# Fitting a minibinder to the response regulatory domain of FtcR

How does a small protein grip a surface where greasy side chains and nearly bare backbone lie beside charges of both signs? Covering the nonpolar parts sheds water profitably, but covering a charge is costly unless something replaces that water. This was the problem posed by our target, the response regulatory domain of the flagellar transcriptional regulator FtcR from Brucella abortus.

The target sequence was: MIVVVDDRDMVTEGYSSWFGREGITTTGFTPTDFDEWVESVPEQDIMAIEAFLIGECADQHRLPARIRERCKAPVIAVNDRPSLEHTLELFQSGVDDVVRKPVHVREILARINAIR

The starting binder, with 71 residues and three helices, was: NSAANQSPAELRRFARRLVRNFRRELRELDTERHRHHADALRRLIALIERALRRGDDENLGDLYYIFSLGQ

Computed backbone of the complex, before any changes:
């Protein structure tokens, strides 16, 4: 399972459809819903997660620490032209990779597998 | 950047083509065995058609980004 966090429904549903074609289940969250879910999700469910994709959203830089408190799955930020300052902030927050758009979802999957 | 290179008309044509292809995929899909994927496709089609009605080219650009290179 891959978890996708983004404010935009088109993005989370687009990933869900693309990964679903590859037989990979996804679950999409807004940042607000994700904060509640990651705090309450059962241990067995969060340990089954293969990766977290975090898109541009409010407080994006705070998400990796919350994920790291619960599991060790890869965390990849997917951003459109992040500034140098924002990119450094994301790496300092603990993401495994920062990927600039445009990027093919097959590349995202390859990066996940390389980190695991 | 690939999404920035597409005109609004090109994004809309791409989106309409995707809806046709997704609807074809749904007709061929065993929805009992692939319920989660079928539900995701239905939600995505609804979002794309809403964006087309509203002229929301930014959301269509995100769609292009996800699917144009995955063909």

Every structure and binding outcome here was predicted computationally, not measured in a laboratory. Each variant was built on, and compared with, the best design so far, which I will call the incumbent.

## L41I and D62I

We begin with a pair. Binder Leu41, in helix 2, grazed target Ser17, while binder Asp62, in helix 3, formed salt bridges with target Arg8 and Lys101 and rested against Val11.

Together, the substitutions were expected to help, and both were carried forward. Ile41 still only brushed Ser17, whereas Ile62 lay against target Met10 and Val11. Binder Ala40 gained a backbone hydrogen bond to Ser17, and the binder's tail let go of target His104. Nonpolar packing may have outweighed the salt bridges, but neither substitution was tested alone.

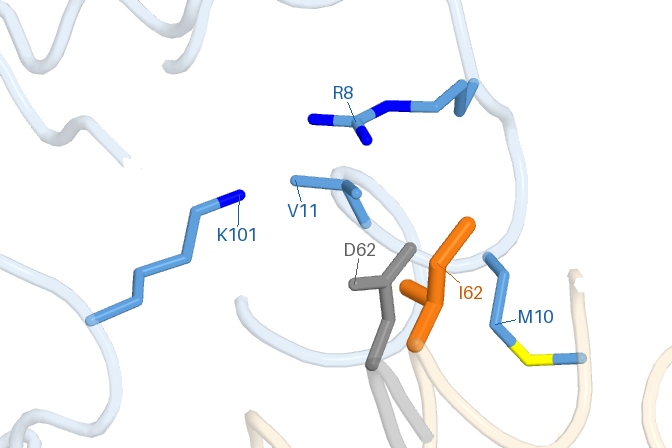
D62I is shown with the old side chain in gray, the new one in orange, and target Arg8, Met10, Val11 and Lys101 in blue. In every panel, a dashed line is a polar contact in that particular model; the discussion ignores those that don't recur across predictions.

## R24E and H36R

Binder Arg24, in helix 1, had no lasting contact with the target, and His36, in helix 2, just reached target Thr25 and Thr26.

The pair was expected to make little difference, so the incumbent stayed. Glu24 found no partner and Arg36 only skimmed Thr25, suggesting that both positions were peripheral.

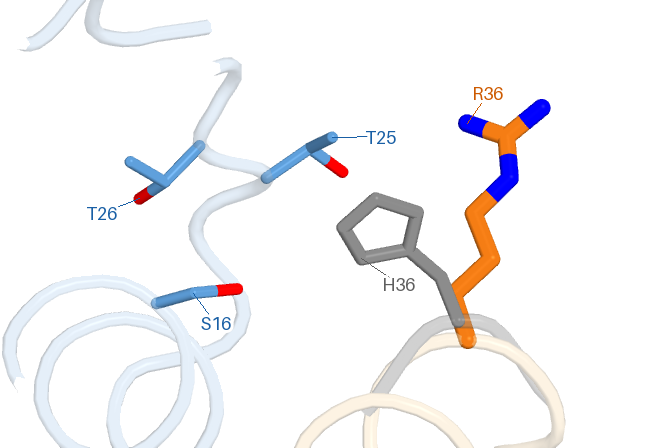
H36R is shown with target Ser16, Thr25 and Thr26.

## H36L and R43K

Next, the lightly engaged His36 changed along with binder Arg43, also in helix 2, which lay against target Glu13 and formed a salt bridge with it.

Predicted binding stayed about level, and neither substitution was kept. Leu36 made no steady contact, and binder Leu69 left target Pro102 and Val103. Lys43 still touched Glu13 without the bridge, so perhaps a nearby positive charge was enough.

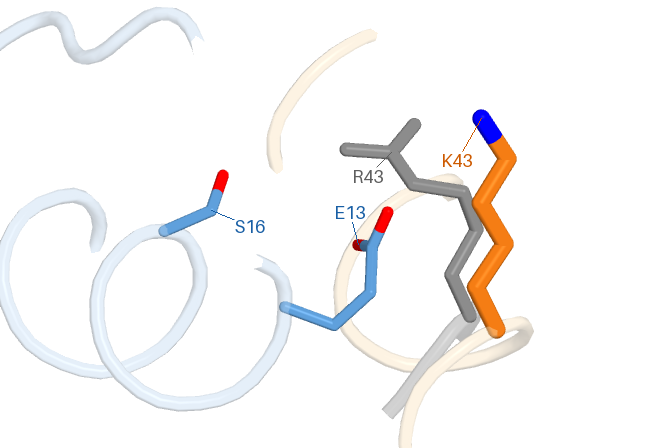
R43K appears beside target Glu13 and Ser16.

## I62L

What about the shape of binder Ile62, which covered target Met10 and Val11?

Its isomer was expected neither to help nor to hurt, and isoleucine remained. Leu62 kept both contacts and added target Arg8. This patch apparently accepted either pattern of branching.

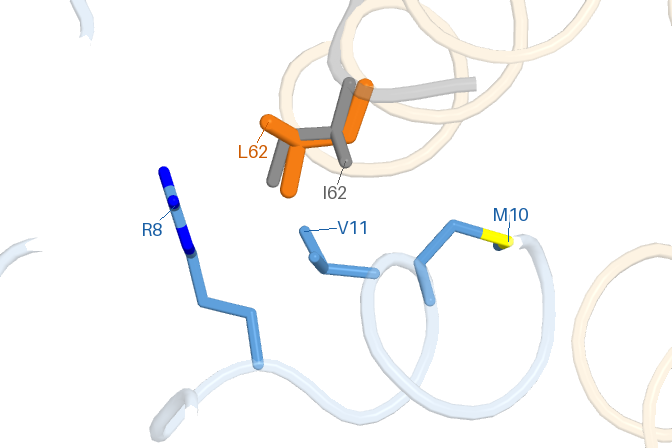
I62L is shown with target Arg8, Met10 and Val11.

## F22L

Over in helix 1, binder Phe22 leaned on target Ser17 and Arg21.

Leucine was expected to help, and it joined the incumbent. Leu22 made only glancing contact with those residues, while binder Leu69 regained a backbone hydrogen bond to target His104. Removing the ring may have let the binder settle more comfortably, although the local contacts alone did not explain the gain.

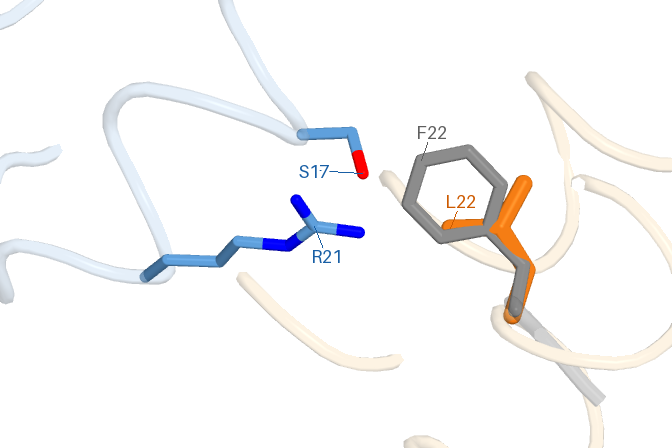
F22L appears with target Ser17 and Arg21.

## L69P

Binder Leu69, in the tail after helix 3, lay along target Pro102, Val103 and His104, with that backbone hydrogen bond to His104.

Proline left the prediction essentially unchanged and was not adopted. Pro69 scarcely reached His104, and binder Ile66 picked up target Trp18. The tail's contacts therefore seemed dispensable, or at least replaceable.

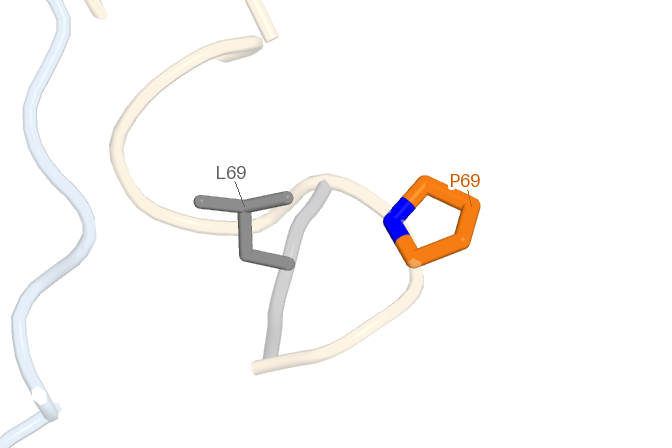
L69P is shown with the old binder laid onto the new pose and no target residue close enough to draw.

## H37Y

Binder His37, in helix 2, sat against target Ser17, Gly20 and Arg21.

Tyrosine was expected to hurt, so histidine stayed. Tyr37 touched the same residues, leaving no obvious explanation in the contacts. Glycine allows a neighbor close to the backbone, and the larger ring may have fitted that surface less well.

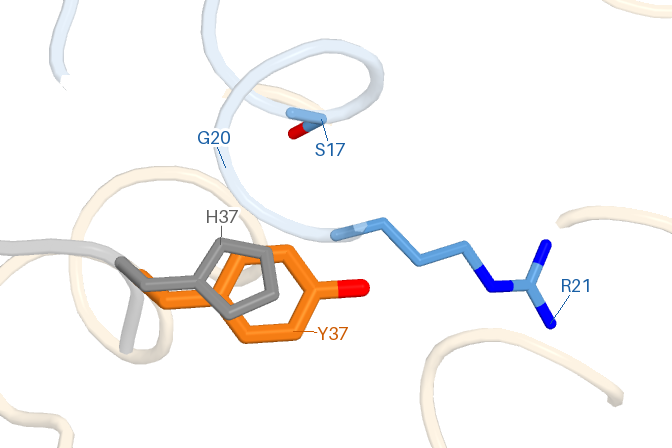
H37Y is shown with target Ser17, Gly20 and Arg21.

## L44K

Two turns along helix 2, binder Leu44 covered target Glu13, Gly14 and Ser17.

Lysine was expected to hurt badly and was set aside. No reliable bound arrangement emerged, so I cannot give you new contacts. Plausibly, burying a charge over Gly14 cost more than attraction to Glu13 could repay.

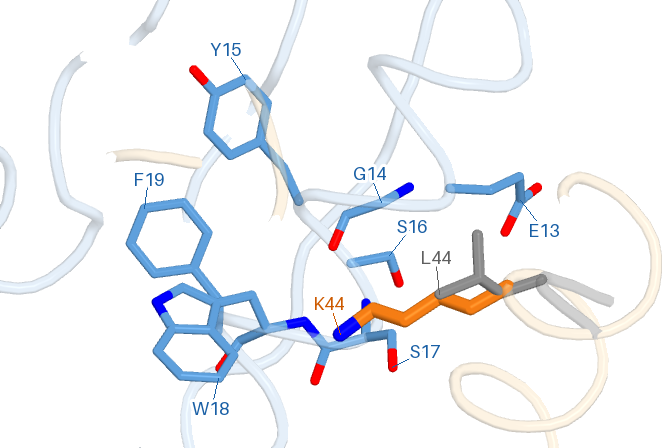
The L44K variant is laid onto the incumbent's pose, with target residues Glu13 through Phe19.

## L44R

Arginine then replaced the same leucine over target Glu13, Gly14 and Ser17.

This too was expected to hurt severely, and leucine remained. Again the binder could not be placed with confidence. Arginine spreads its charge more widely than lysine, but a long, positive side chain seemed unwelcome in either form.

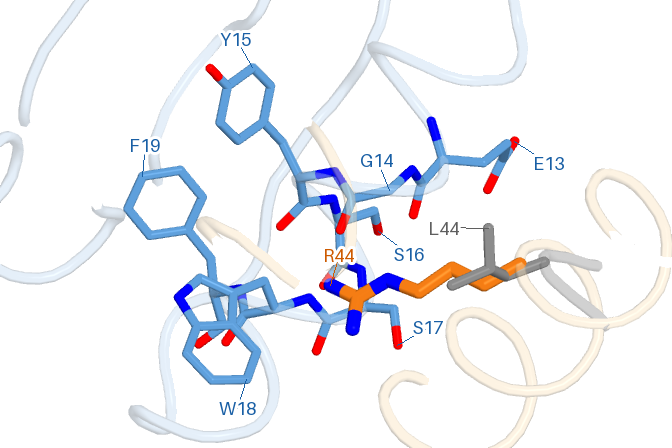
The L44R variant is laid onto the incumbent's pose, with target residues Glu13 through Phe19.

## F67H

In helix 3, binder Phe67 rested on target Gly14, Trp18 and Arg21.

No real change in binding was expected, and the incumbent stood. His67 kept only Trp18, adding a hydrogen bond to it. Binder Tyr65 gained packing and a hydrogen bond with target Asp80, and binder Ile66 reached Trp18, but some contacts with target Met10 and Val11 disappeared. Gains and losses may have cancelled.

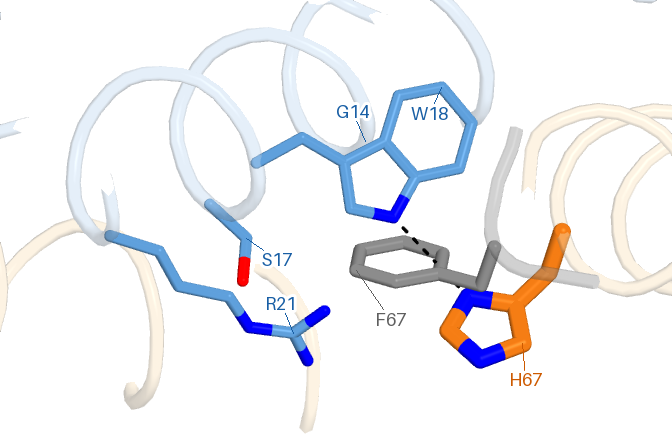
F67H appears with target Gly14, Ser17, Trp18 and Arg21.

## A40Q

Binder Ala40, in helix 2, sat against target Ser16.

Glutamine was expected to hurt a great deal and was dropped. Gln40 still touched Ser16, and binder Gly70 even gained a backbone hydrogen bond to target His104, so the contacts did not account for the penalty. My inference is that the helices approached too closely here to accommodate a longer side chain easily.

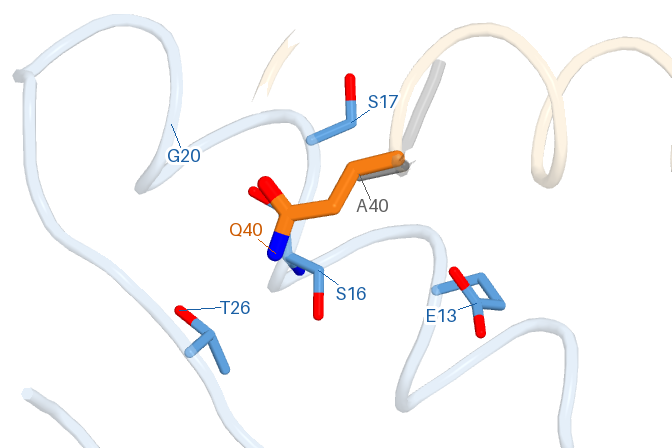
A40Q is shown with target Glu13, Ser16, Ser17, Gly20 and Thr26.

## L69Y and Q71Y

Back in the binder's tail, Leu69 contacted target Pro102, Val103 and His104, while binder Gln71 had no regular partner.

The expected effect of the two tyrosines was neutral, and neither was retained. Tyr69 preserved the packing but lost the backbone hydrogen bond. Tyr71 met target Trp18 and Arg21, hydrogen bonding to the latter, and binder Glu25 also pressed against Arg21. The cost of ordering a flexible tail may have offset these additions.

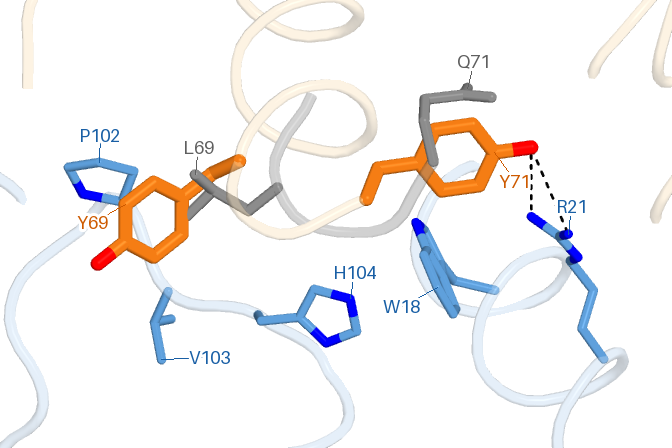
L69Y and Q71Y appear with target Trp18, Arg21, Pro102, Val103 and His104.

## L44H

We return to binder Leu44, lying over target Glu13, Gly14 and Ser17, this time with histidine.

The variant was expected to bind about as well as the incumbent, which stayed. His44 kept those contacts and hydrogen bonded to Ser17. Elsewhere, packing grew at target Arg21 and Asp80 and thinned at Met10, Val11 and Ser17. Histidine is compact and usually uncharged, suggesting that the trouble with lysine and arginine was charge or length rather than polarity itself.

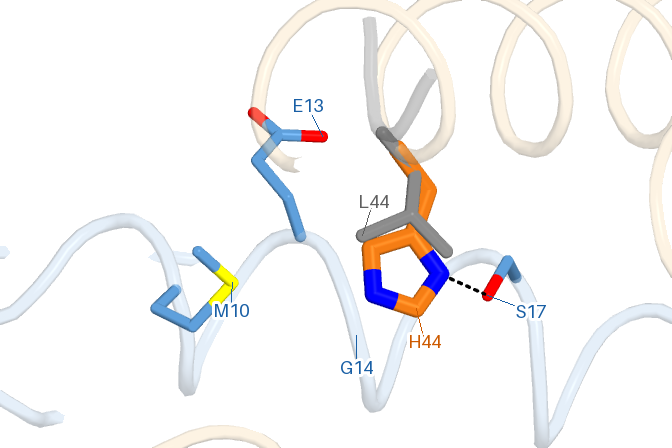
L44H is shown with target Met10, Glu13, Gly14 and Ser17.

## N59M

Binder Asn59, early in helix 3, touched target Met10.

Methionine was expected to hurt substantially, so asparagine remained. Met59 still met Met10, while the distant binder Leu69 lost its packing on target Pro102 and its hydrogen bond to His104. Recall that L69P shed those contacts without penalty, so they explain little. Asparagine may instead have supported the start of its own helix.

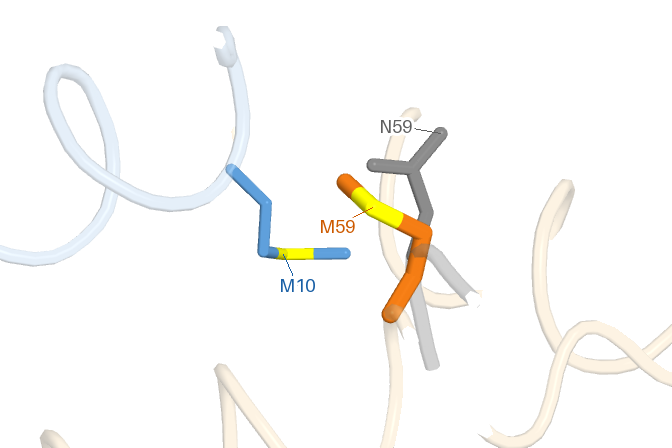
N59M appears beside target Met10.

## Y65D

Further along helix 3, binder Tyr65 lay against target Lys101 and Pro102.

Aspartate was expected to help, and this variant became the incumbent. Yet Asp65 gave up that packing and sat near the like charge of target Asp80, and binder Leu69 lost its hydrogen bond to target His104. The contacts did not explain the gain. Longer-range attraction to target Arg8 and Lys101 is one possibility.

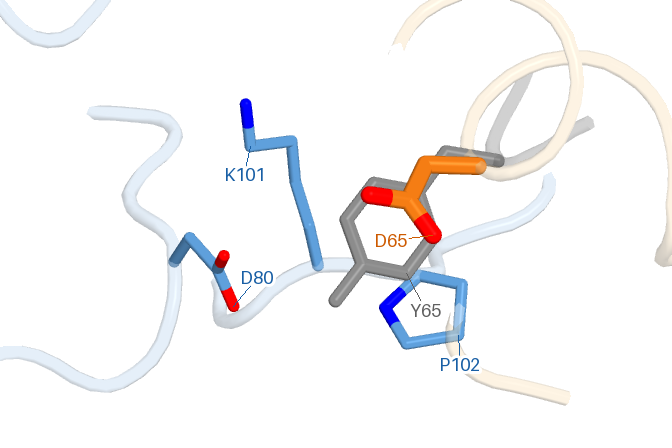
Y65D is shown with target Asp80, Lys101 and Pro102.

## R43Q

Binder Arg43, with its packing and salt bridge to target Glu13, now changed on its own.

The substitution was expected to hurt and was not kept. Gln43 still touched Glu13 but had no charge to pair with it, while binder Ile66 gained packing on target Trp18. Lysine had also lost the bridge, in a double variant that held level, so positive charge was probably the useful feature.

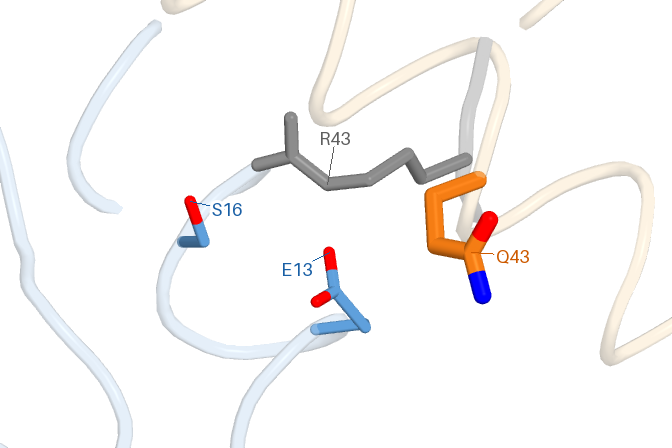
R43Q appears with target Glu13 and Ser16.

## H37K

Lysine next took the place of binder His37, which rested on target Ser17, Gly20 and Arg21.

It was expected to hurt greatly, and the incumbent held. Lys37 merely brushed Gly20 and Arg21, binder Ala40 lost target Ser16, and binder Leu44 lost target Gly14. A flexible positive chain near Arg21 may have disturbed the seating of helix 2.

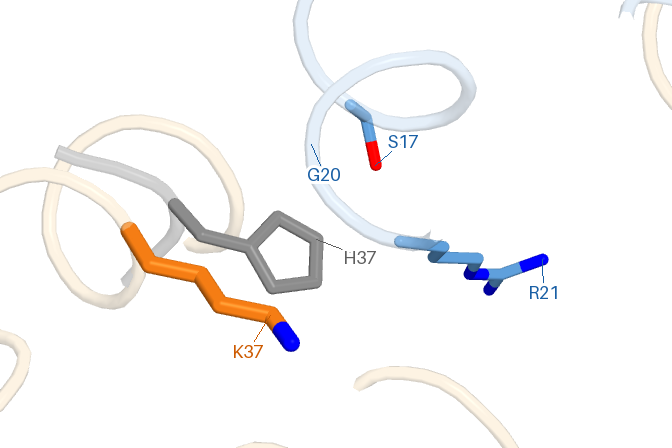
H37K is shown with target Ser17, Gly20 and Arg21.

## H37S

The same histidine, against target Ser17, Gly20 and Arg21, was also exchanged for serine.

Serine was likewise expected to hurt badly and was rejected. Ser37 had no stable contact, and binder Ala40 and Leu44 suffered the same losses as with lysine. Binder Ser2 reached target Pro102, and binder Asp65 moved away from target Asp80. Taken together, the substitutions at position 37 suggested that a ring helped seat this helix, with histidine fitting better than tyrosine.

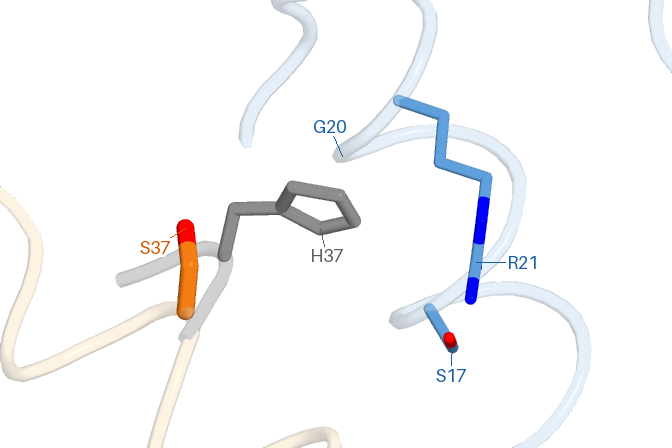
H37S appears with target Ser17, Gly20 and Arg21.

## F22L, L41I, D62I and Y65D together

The best design overall carried these four substitutions. It was predicted to bind far better than the start, and its interface was modelled with confidence.

Its sequence was: NSAANQSPAELRRFARRLVRNLRRELRELDTERHRHHADAIRRLIALIERALRRGDDENLGILYDIFSLGQ

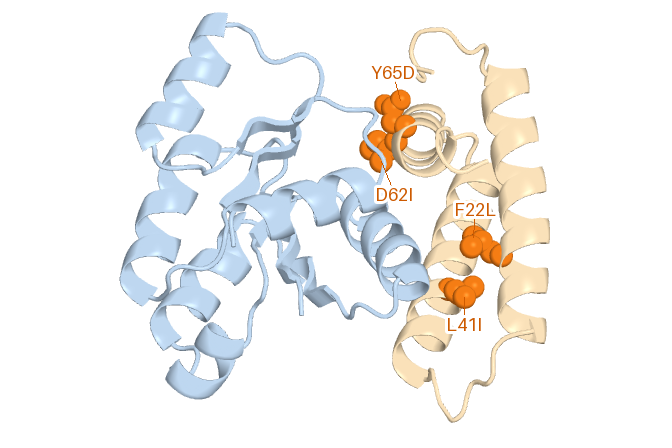
The whole final complex is shown with the target in pale blue, the binder in pale orange, and side chains that differ from the start as orange spheres.

So what did this target want? The predictions favored a close fit of binder helix 2 along the target helix bearing Gly14 and Gly20. That meant histidine at binder position 37, a small alanine at 40, a positive charge at 43 facing target Glu13, and leucine or histidine at 44.

Around target Met10 and Val11, they favored a nonpolar cover of binder Leu47, Ile48, Leu63 and Ile66, with isoleucine or leucine at 62, although the gain there came together with Ile41. Binder Asn59 was better left in place. Binder Phe67 covered target Trp18, and binder Glu25 paired with target Arg21. Leucine at binder position 22 and aspartate at 65 were preferred to the original aromatics, for uncertain reasons.

The predictions argued against long positive side chains at binder positions 37 and 44, tyrosine or serine at 37, glutamine at 40 or 43, and methionine at 59. Extra contacts from the tail brought no expected benefit, so the first thing to protect in a new design would be the fit of helix 2.